# A minibinder for a nucleotidyl transferase domain, substitution by substitution

The target is a polymerase nucleotidyl transferase domain-containing protein.

Target sequence: MKRNNIKMKLKEYFFRNPTKRLRVRQIEREVSIPLPSAIRYTKELEEEEIINKEEIGNVIFYSADIGSKKYLIEKKLYNIGSLFDMGLIAFLVEELGNPDIVLFGSFFRGDDLEESDIDLFIQTVSKKKLDVTKFEKKLQRKIQLFTHKKIGLIRNKHLINNIMNGATLNGFVEVVK

Starting binder sequence: MEFEEFKEFLLEVAEKGGNKEYIEAVKNAPDSLLKSLFDAAMELLSSAGKSPEAQEKALLDFLKAYREFYKAYRKNQ

Structure prediction before any mutation:
């Protein structure tokens, strides 16, 4: 594994597992990277404000720096990018006839936890049911599809607000007043 | 991160995704298109020390760059 790939693997681990608190030898095992790399890259990621270091009784723990703007922005970039780059958006476009797609909720905001859903609003006339299980496994998150012909058919005002405050990944969504 | 590293990373993630058509699209994408996405990603990363308004603009520009990349990809299908 190339040097940058190992550091990115560690960074991705803390984006996917924001509640985990690990010692460096646990990082070696759970992330499956060499101990010298775990030692080096935890130091670098702490300096970059992506992870925190905490000492409890002479034992050092590392965890996601969830209070850092740098962590939050990088996690949002990772979350959005992975939906495109792992092929989920292409799959939805191909299978549903170029639907409008909006990412919303915690995965868009970057405050998602391990049990959080990836919330996608899908505007399409297609009635096709899709199996997204392979993407859920790769993303380590369940995917919740909110499929409607038009956003205006949604009666829940809070849901509409969440969708409209989300990120358009494909197409265009407009609420008629 | 350098542009060549970004390209390698993008391809690695695409390969993990397993969509063969998308993987080929990433492999064959012109550097000009990939550079636009890279520049938007780097601007978003650098916005961490900027105002909330600058961070929001950088995020919207990043989303636009991804949508333009996908738009070009779809035209070549």
């Amino acid at each position: 594994m190339k040097r940058n790939n190992i550091k990115m693997k560690l960074k991705e681990y803390f984006f996917r597992n924001p509640t985990k608190r690990l010692r460096v030898r646990q990082i070696e095992r759970e992330v499956s990277i060499p101990l010298p790399s775990a030692i080096r890259y935890t130091k670098e990621l702490e300096e970059e404000e992506i992870i925190n270091k905490e000492e409890i009784g002479n034992v050092i723990f590392y965890s996601a720096d969830i209070g850092s703007k740098k962590y939050l922005i990088e996690k949002k970039l990772y979350n959005i990018g992975s939906l495109f780059d792992m092929g989920l958006i292409a799959f939805l476009v191909e299978e549903l006839g170029n639907p409008d797609i909006v990412l919303f909720g915690s995965f868009f905001r970057g405050d998602d936890l391990e049990e959080s859903d990836i919330d996608l609003f899908i505007q399409t006339v297609s009635k096709k049911k899709l199996d997204v299980t392979k993407f859920e496994k790769k993303l380590q998150r369940k995917i919740q599809l909110f499929t409607h012909k038009k956003i205006g058919l949604i009666r829940n005002k809070h849901l509409i607000n969440n969708i409209m405050n989300g990120a358009t990944l494909n197409g265009f969504v407009e609420v008629v007043k | 991160m350098e542009f060549e590293e970004f390209k390698e990373f993008l391809l690695e993630v695409a390969e993990k995704g397993g969509n063969k058509e998308y993987i080929e699209a990433v492999k064959n994408a012109p550097d000009s298109l990939l550079k636009s996405l890279f520049d938007a990603a780097m601007e978003l990363l650098s916005s961490a020390g900027k105002s909330p308004e600058a961070q929001e603009k950088a995020l919207l520009d990043f989303l636009k760059a991804y949508r333009e990349f996908y738009k070009a990809y779809r035209k070549n299908q």

Every structure and every binding outcome below is a computed prediction from modeled complexes, not a laboratory measurement.

## Round 1: E12K/R67Q

Log: mut=E12K/R67Q vs ref=the baseline, here the starting design -> predicted much worse. The baseline stays put.

Binder E12, on helix 1, only grazes target N5. Binder R67, on helix 4, does more: its side chain hydrogen-bonds to the backbone of target T168 and rests against L169. With both substitutions the model no longer settles on a placement, so there are no new contacts to read. Glutamine is shorter than arginine and uncharged, which may cost the hold on T168, but the pair is not separated here.

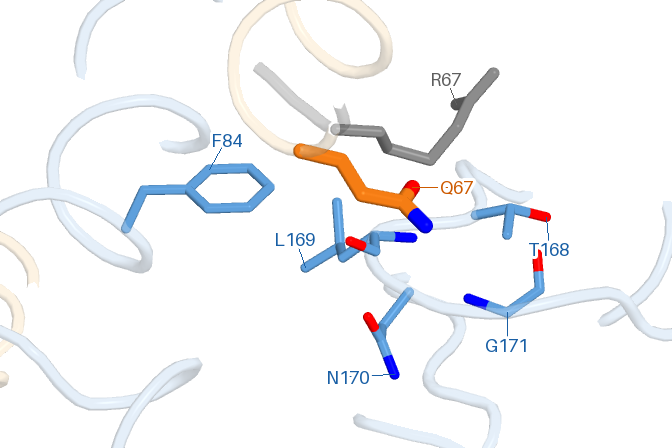
Close-up of R67Q laid onto the earlier design's pose, with the old side chain gray, the new one orange and target residues F84, T168, L169, N170 and G171 blue. Each close-up shows one of several predicted models, with close polar atoms joined by dashes; the text goes by what most predictions agree on, which may be fewer bonds.

## Round 2: E12A/E21R/L44Q/Y70G

The E12A/E21R/L44Q/Y70G variant, set against the baseline, is predicted to be a much weaker binder of the target. It is not carried forward.

In the baseline, binder E21 on helix 2 sits near target E94, like charge facing like charge, so arginine looks reasonable there on paper. Binder L44 on helix 3 nestles against target I73 and L77. Y70 on helix 4 covers F84, I89 and A90 and hydrogen-bonds to the backbone of F84. The variant has no dependable modeled pose. Losing greasy surface at both 44 and 70 is a plausible cause, though four changes came together.

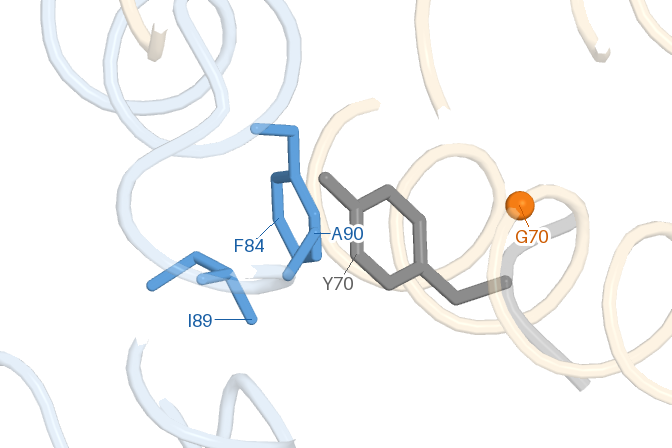
Close-up of Y70G laid onto the earlier design's pose, with target residues F84, I89 and A90.

## Round 3: S47P/L59E

Against the baseline, S47P/L59E likely loses on binding, and by a wide margin. The baseline is unchanged.

Binder S47, on helix 3, has only a passing contact with target I73. Binder L59, on helix 4, lies against the ring of target F108. The prediction gives no trustworthy arrangement for the variant. A charged glutamate is probably a poor partner for F108's greasy ring, but S47P cannot be cleared of blame.

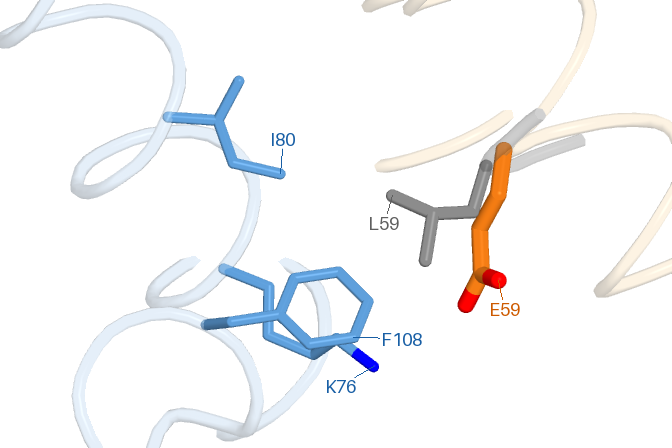
Close-up of L59E laid onto the earlier design's pose, with target residues K76, I80 and F108.

## Round 4: L63F

The way I see it, L63F is a large predicted loss for binding. The baseline keeps its leucine.

This substitution stands alone, so the result belongs to it. Binder L63, in the middle of helix 4, fits against target I80 and A167. With phenylalanine, the model loses its confidence in how the two proteins meet. The likely reason is size: the bulky ring may not fit where leucine did.

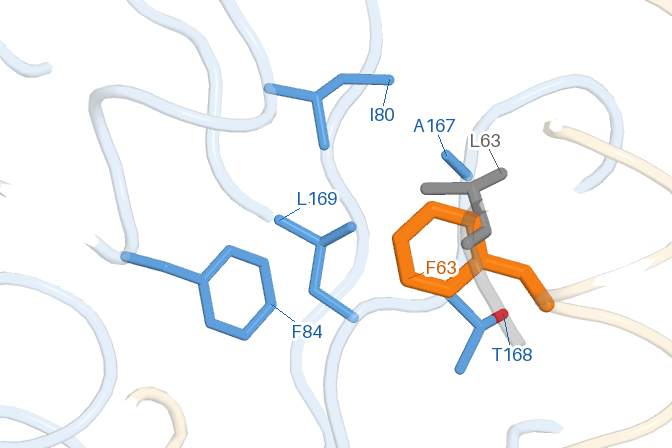
Close-up of L63F, with target residues I80, F84, A167, T168 and L169.

## Round 5: L10R/G17N/L45H/Y70E

The interaction between the target and the L10R/G17N/L45H/Y70E variant is predicted to suffer badly. The baseline holds.

Here the contacts can be read, and several look attractive. On helix 1, R10 forms a salt bridge with target D85, where L10 had merely packed, and N17 touches M86 while its backbone hydrogen-bonds to K138. On helix 3, H45 hydrogen-bonds to target E74 but gives up L77. On helix 4, E70 keeps only F84, losing I89, A90 and the hydrogen bond Y70 made. Elsewhere, E5 loses its hydrogen bond to N4, and A14 loses its backbone-to-backbone bond with D85. One plausible culprit is E70, a charge placed in greasy surroundings. New polar contacts evidently do not guarantee a better prediction.

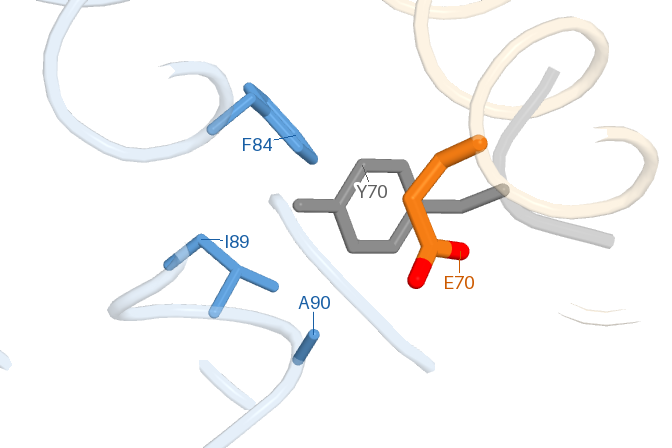
Close-up of Y70E, with target residues F84, I89 and A90.

## Round 6: E5F/G17A/N19R/R67Q

If the binder is given E5F/G17A/N19R/R67Q, it will likely bind the target much worse. None of the four is kept.

Binder E5, near the start of helix 1, hydrogen-bonds to target N4. G17, at that helix's end, lightly touches M86, F135 and K138, and N19, in the following loop, brushes G87, A90, F91 and E94. R67 holds the T168 backbone as before. The variant yields no reliable pose. Phenylalanine cannot replace E5's polar link to N4, which may contribute. R67Q now appears in two failing sets, which is suggestive but not proof.

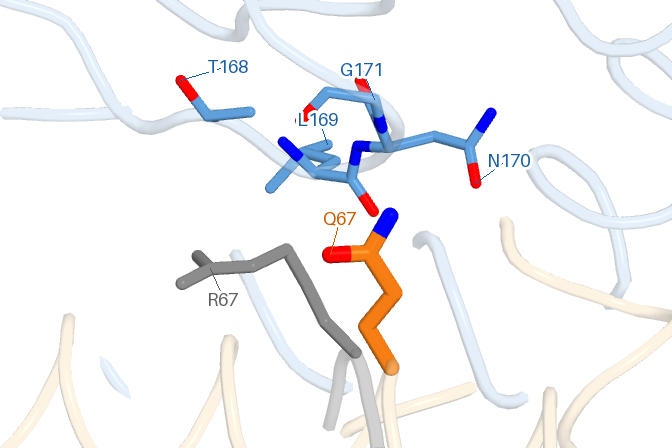
Close-up of R67Q laid onto the earlier design's pose, with target residues T168, L169, N170 and G171.

## Round 7: L63I

Log: mut=L63I vs ref=the baseline -> predicted better. L63I is carried forward and becomes part of the new baseline.

Isoleucine still packs on target I80 but lets go of A167. Nearby, R67 changes partners: its side chain trades the T168 backbone for that of G171 and also packs on N170. Isoleucine is as greasy as leucine and no larger, so it plausibly suits a spot where phenylalanine was too big. Why it should beat leucine is less clear, though R67's new contacts may help.

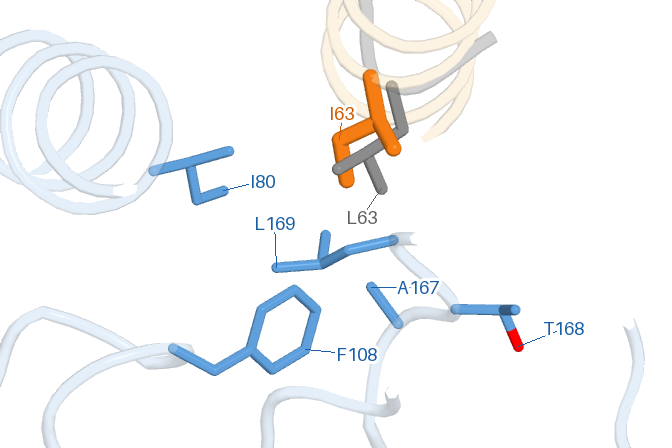
Close-up of L63I, with target residues I80, F108, A167, T168 and L169.

## Round 8: L45A

The L45A variant, set against the baseline, is predicted to be an equivalent binder of the target. The baseline keeps L45.

Binder L45, on helix 3, packs on target E74 and L77. Alanine makes only faint contact with I73 and L77. The lost contact would suggest a penalty, yet none is predicted. Perhaps this position simply asks for little, and a small nonpolar side chain is enough.

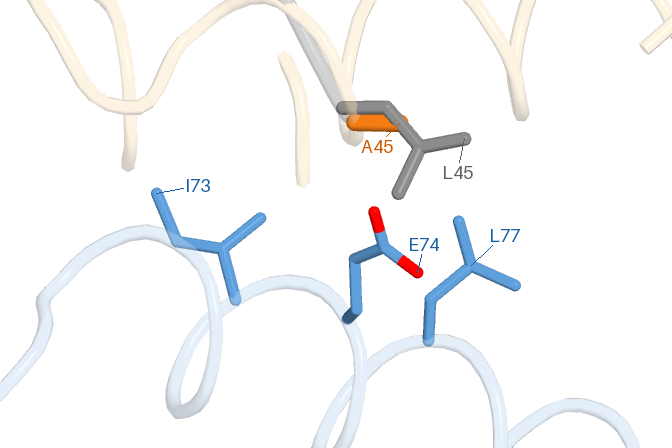
Close-up of L45A, with target residues I73, E74 and L77.

## Round 9: F62Q/R67S

Against the baseline, F62Q/R67S likely loses on binding, heavily. Both original residues stay.

Binder F62, on helix 4, packs on target L77 and I80; Q62 retains only L77. R67 had been touching T168, L169 and N170 and bonding to the G171 backbone, whereas S67 has no lasting contact with the target. Some neighbors compensate: A41 reaches L77, L59 reaches I80 and I63 reaches L169. Y22, however, loses its hydrogen bond to D85. Serine is probably too short to do arginine's work, though F62Q may share the blame.

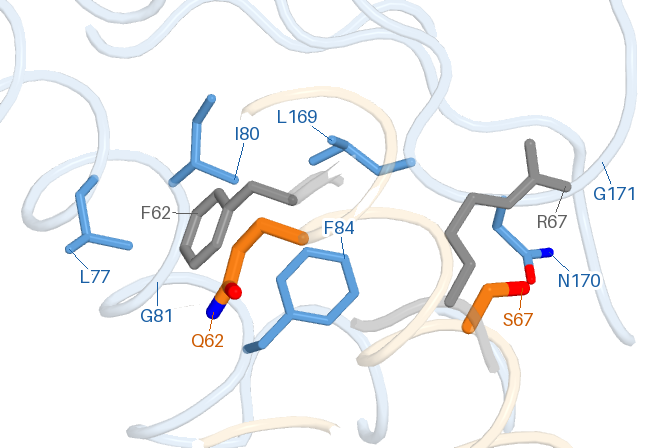
Close-up of R67S and F62Q, with target residues L77, I80, G81, F84, L169, N170 and G171.

## Round 10: K16E/Y70V

The way I see it, K16E/Y70V is a predicted gain for binding. Both substitutions join the baseline.

Binder K16, on helix 1, had a salt bridge with target E12 and a backbone hydrogen bond to K138. E16 gives up both and packs on K138 instead. At position 70, tyrosine had been packing on A90; valine packs on F84. The neighboring Y22, on helix 2, now touches G87 and A90 and hydrogen-bonds to the F84 backbone, at the price of its bond to D85. R74 also loses its bond to N98. The smaller valine may leave room for Y22 to move in, but the two substitutions were not tested apart.

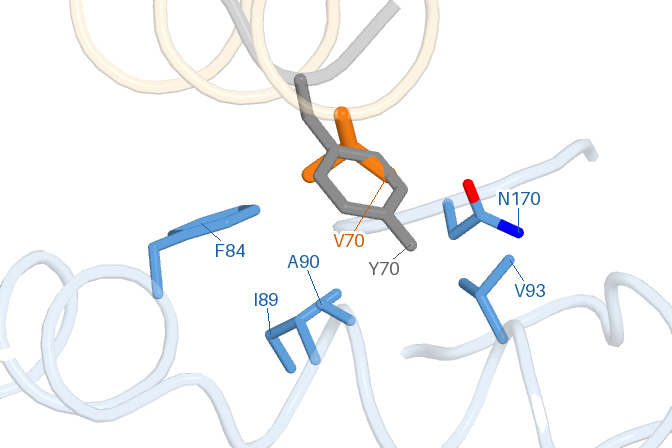
Close-up of Y70V, with target residues F84, I89, A90, V93 and N170.

## Round 11: M1N

The interaction between the target and the M1N variant is predicted to suffer severely. The baseline stands.

This is again a single substitution. Binder M1, in the loose stretch before helix 1, barely meets target M8, and with asparagine the model finds no convincing complex. Swapping a greasy side chain for a polar one beside M8 is unhelpful in principle, but so slight a contact does not explain so large a drop.

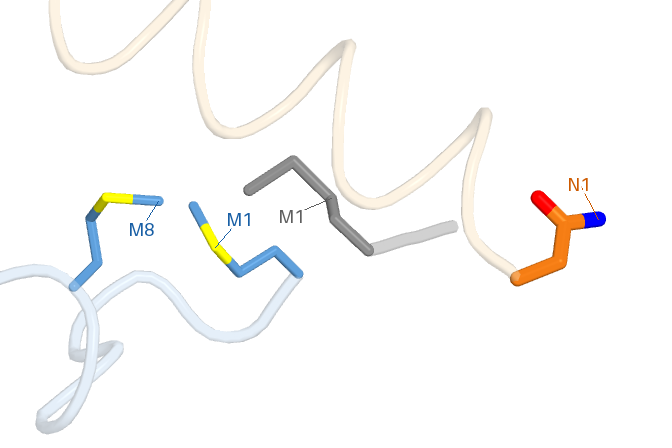
Close-up of M1N laid onto the earlier design's pose, with target residues M1 and M8.

## Round 12: A48S/Y66F

If the binder is given A48S/Y66F, it will likely bind the target far worse. Neither substitution is adopted.

Binder A48, on helix 3, packs on target K70. Y66, on helix 4, packs on G81, F84 and D85 and hydrogen-bonds to D85. Phenylalanine keeps the ring but lacks the hydroxyl, so that hydrogen bond cannot form. This may matter, but the modeled pose is too uncertain to confirm it, and A48S came along too.

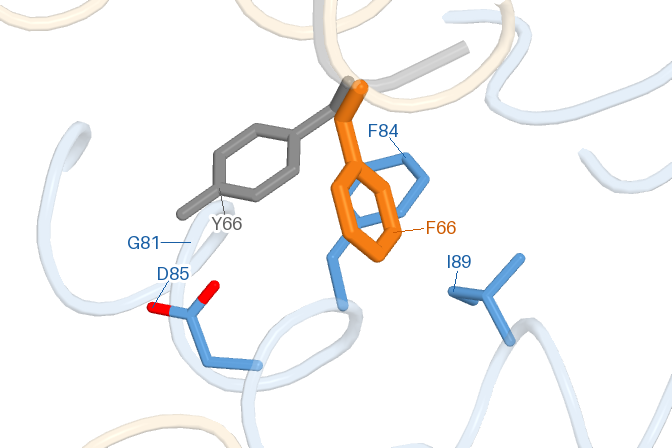
Close-up of Y66F laid onto the earlier design's pose, with target residues G81, F84, D85 and I89.

## Round 13: L44M/Q55Y

Log: mut=L44M/Q55Y vs ref=the baseline -> predicted equivalent. The baseline remains.

On helix 3, M44 swaps target I73 for K76 and keeps L77. On helix 4, Y55 keeps I73 but loses K69. In the loop after helix 1, G18's backbone gains a hydrogen bond to K134, and N19's side chain gains one to the backbone of G87. Methionine is about as greasy as leucine, which fits the tie; the extra hydrogen bonds bring no predicted advantage.

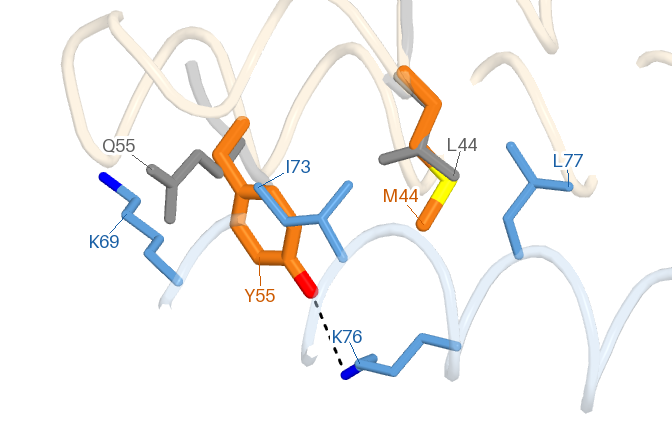
Close-up of L44M and Q55Y, with target residues K69, I73, K76 and L77.

## Round 14: L44F

The L44F variant, set against the baseline, is predicted to be an equivalent binder of the target. L44 stays for now.

Phenylalanine keeps leucine's contacts with target I73 and L77 and adds K76. The larger ring is evidently tolerated here, unlike at position 63, presumably because there is more space. The added contact does not shift the prediction.

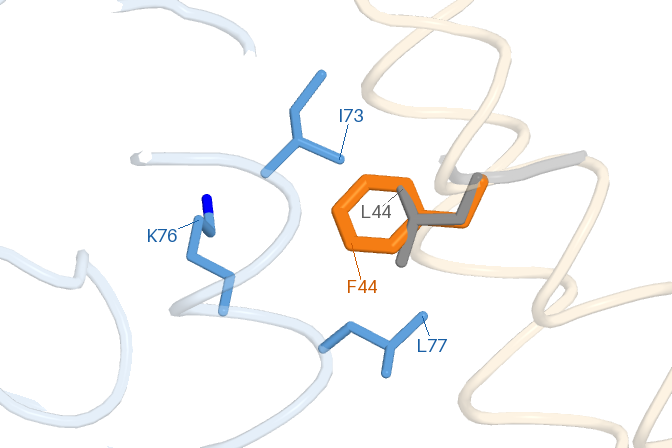
Close-up of L44F, with target residues I73, K76 and L77.

## Round 15: F9Y/V13R/A14S/L44F

Against the baseline, F9Y/V13R/A14S/L44F likely wins on binding. All four are carried forward.

Three of these lie on helix 1. Y9 packs on target M8 and hydrogen-bonds to E12, where F9 had only light contacts. R13 forms a salt bridge with D85 and packs on Y78 and S82, in place of V13's packing on D85 and M86. S14 preserves the backbone-to-backbone bond with D85. F44 behaves as it did alone, and N19 and G18 pick up the loop hydrogen bonds seen in round 13. Since L44F alone tied, the gain probably involves the helix 1 changes, with R13's positive charge facing D85 a sensible candidate.

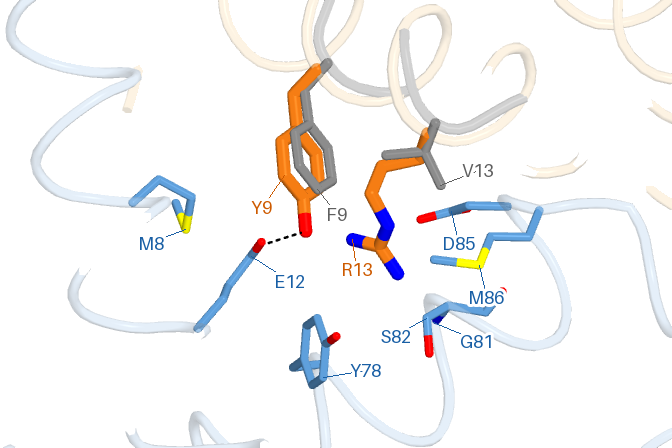
Close-up of V13R and F9Y, with target residues M8, E12, Y78, G81, S82, D85 and M86.

## Round 16: Y9N/R13I/L59W/Y66N

The way I see it, Y9N/R13I/L59W/Y66N is a large predicted loss for binding. The baseline is retained.

The set removes Y9's contacts with target M8 and E12, R13's salt bridge with D85, and Y66's packing and hydrogen bond around F84 and D85. It also enlarges L59 beside F108. No dependable pose emerges. Asparagine lacks the aromatic ring that Y66 lays on F84, which may hurt, but the four effects cannot be separated.

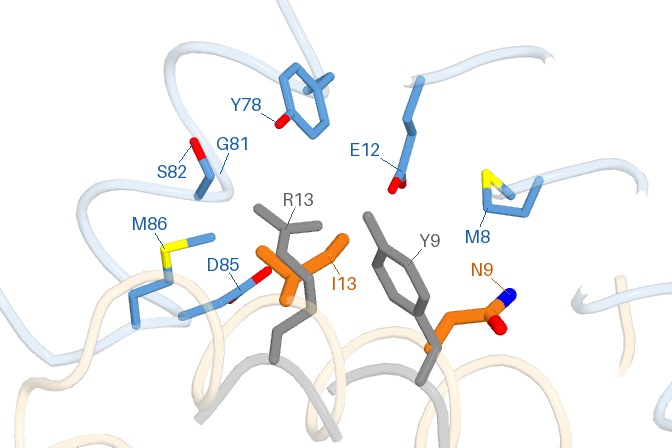
Close-up of R13I and Y9N laid onto the earlier design's pose, with target residues M8, E12, Y78, G81, S82, D85 and M86.

## The final design

The best design overall is the round 15 variant, predicted to bind far better than the start. It carries F9Y, V13R, A14S, K16E, L44F, L63I and Y70V.

Final binder sequence: MEFEEFKEYLLERSEEGGNKEYIEAVKNAPDSLLKSLFDAAMEFLSSAGKSPEAQEKALLDFIKAYREFVKAYRKNQ

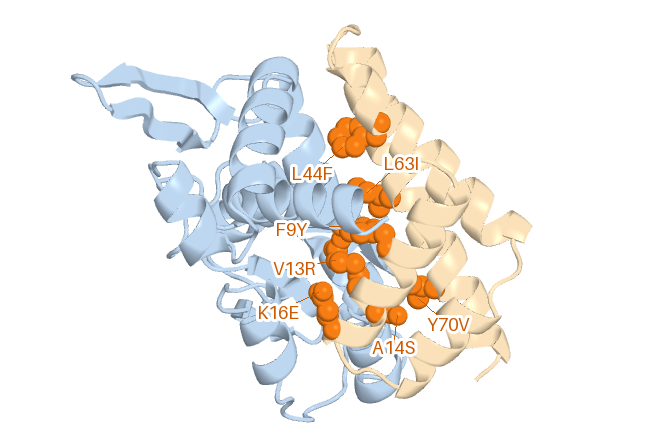
The whole final complex, with the target pale blue, the binder pale orange and the side chains that differ from the start shown as orange spheres.

## What this target wants from a binder

The predictions favor a greasy core flanked by well-placed polar groups. On helix 4, position 63 gives the clearest lesson, since each substitution there was tested alone: isoleucine is preferred to leucine, and phenylalanine is strongly disfavored. F62, facing target L77 and I80, and L59, facing F108, are best left alone, although their replacements failed only in company. Position 70 seems to accept valine; glycine and glutamate appeared only in failing sets.

Helix 3 is more forgiving. Position 44 takes leucine, methionine or phenylalanine against I73 and L77, while position 45 tolerates alanine.

Among the polar positions, R67 reaches the target's 168–171 stretch, and every set that replaced it lost. Y66, with its ring on F84 and its hydrogen bond to D85, shows the same pattern. On helix 1, Y9 and R13 suit target E12 and D85, but they arrived together, so their separate worth is unknown. A salt bridge to D85 is not enough by itself: L10R made one in a losing set.

What to avoid, then, is extra bulk at 63, and probably polar or charged side chains facing I73, L77, I80, F84 and F108. M1 is also best kept, though the contacts do not say why.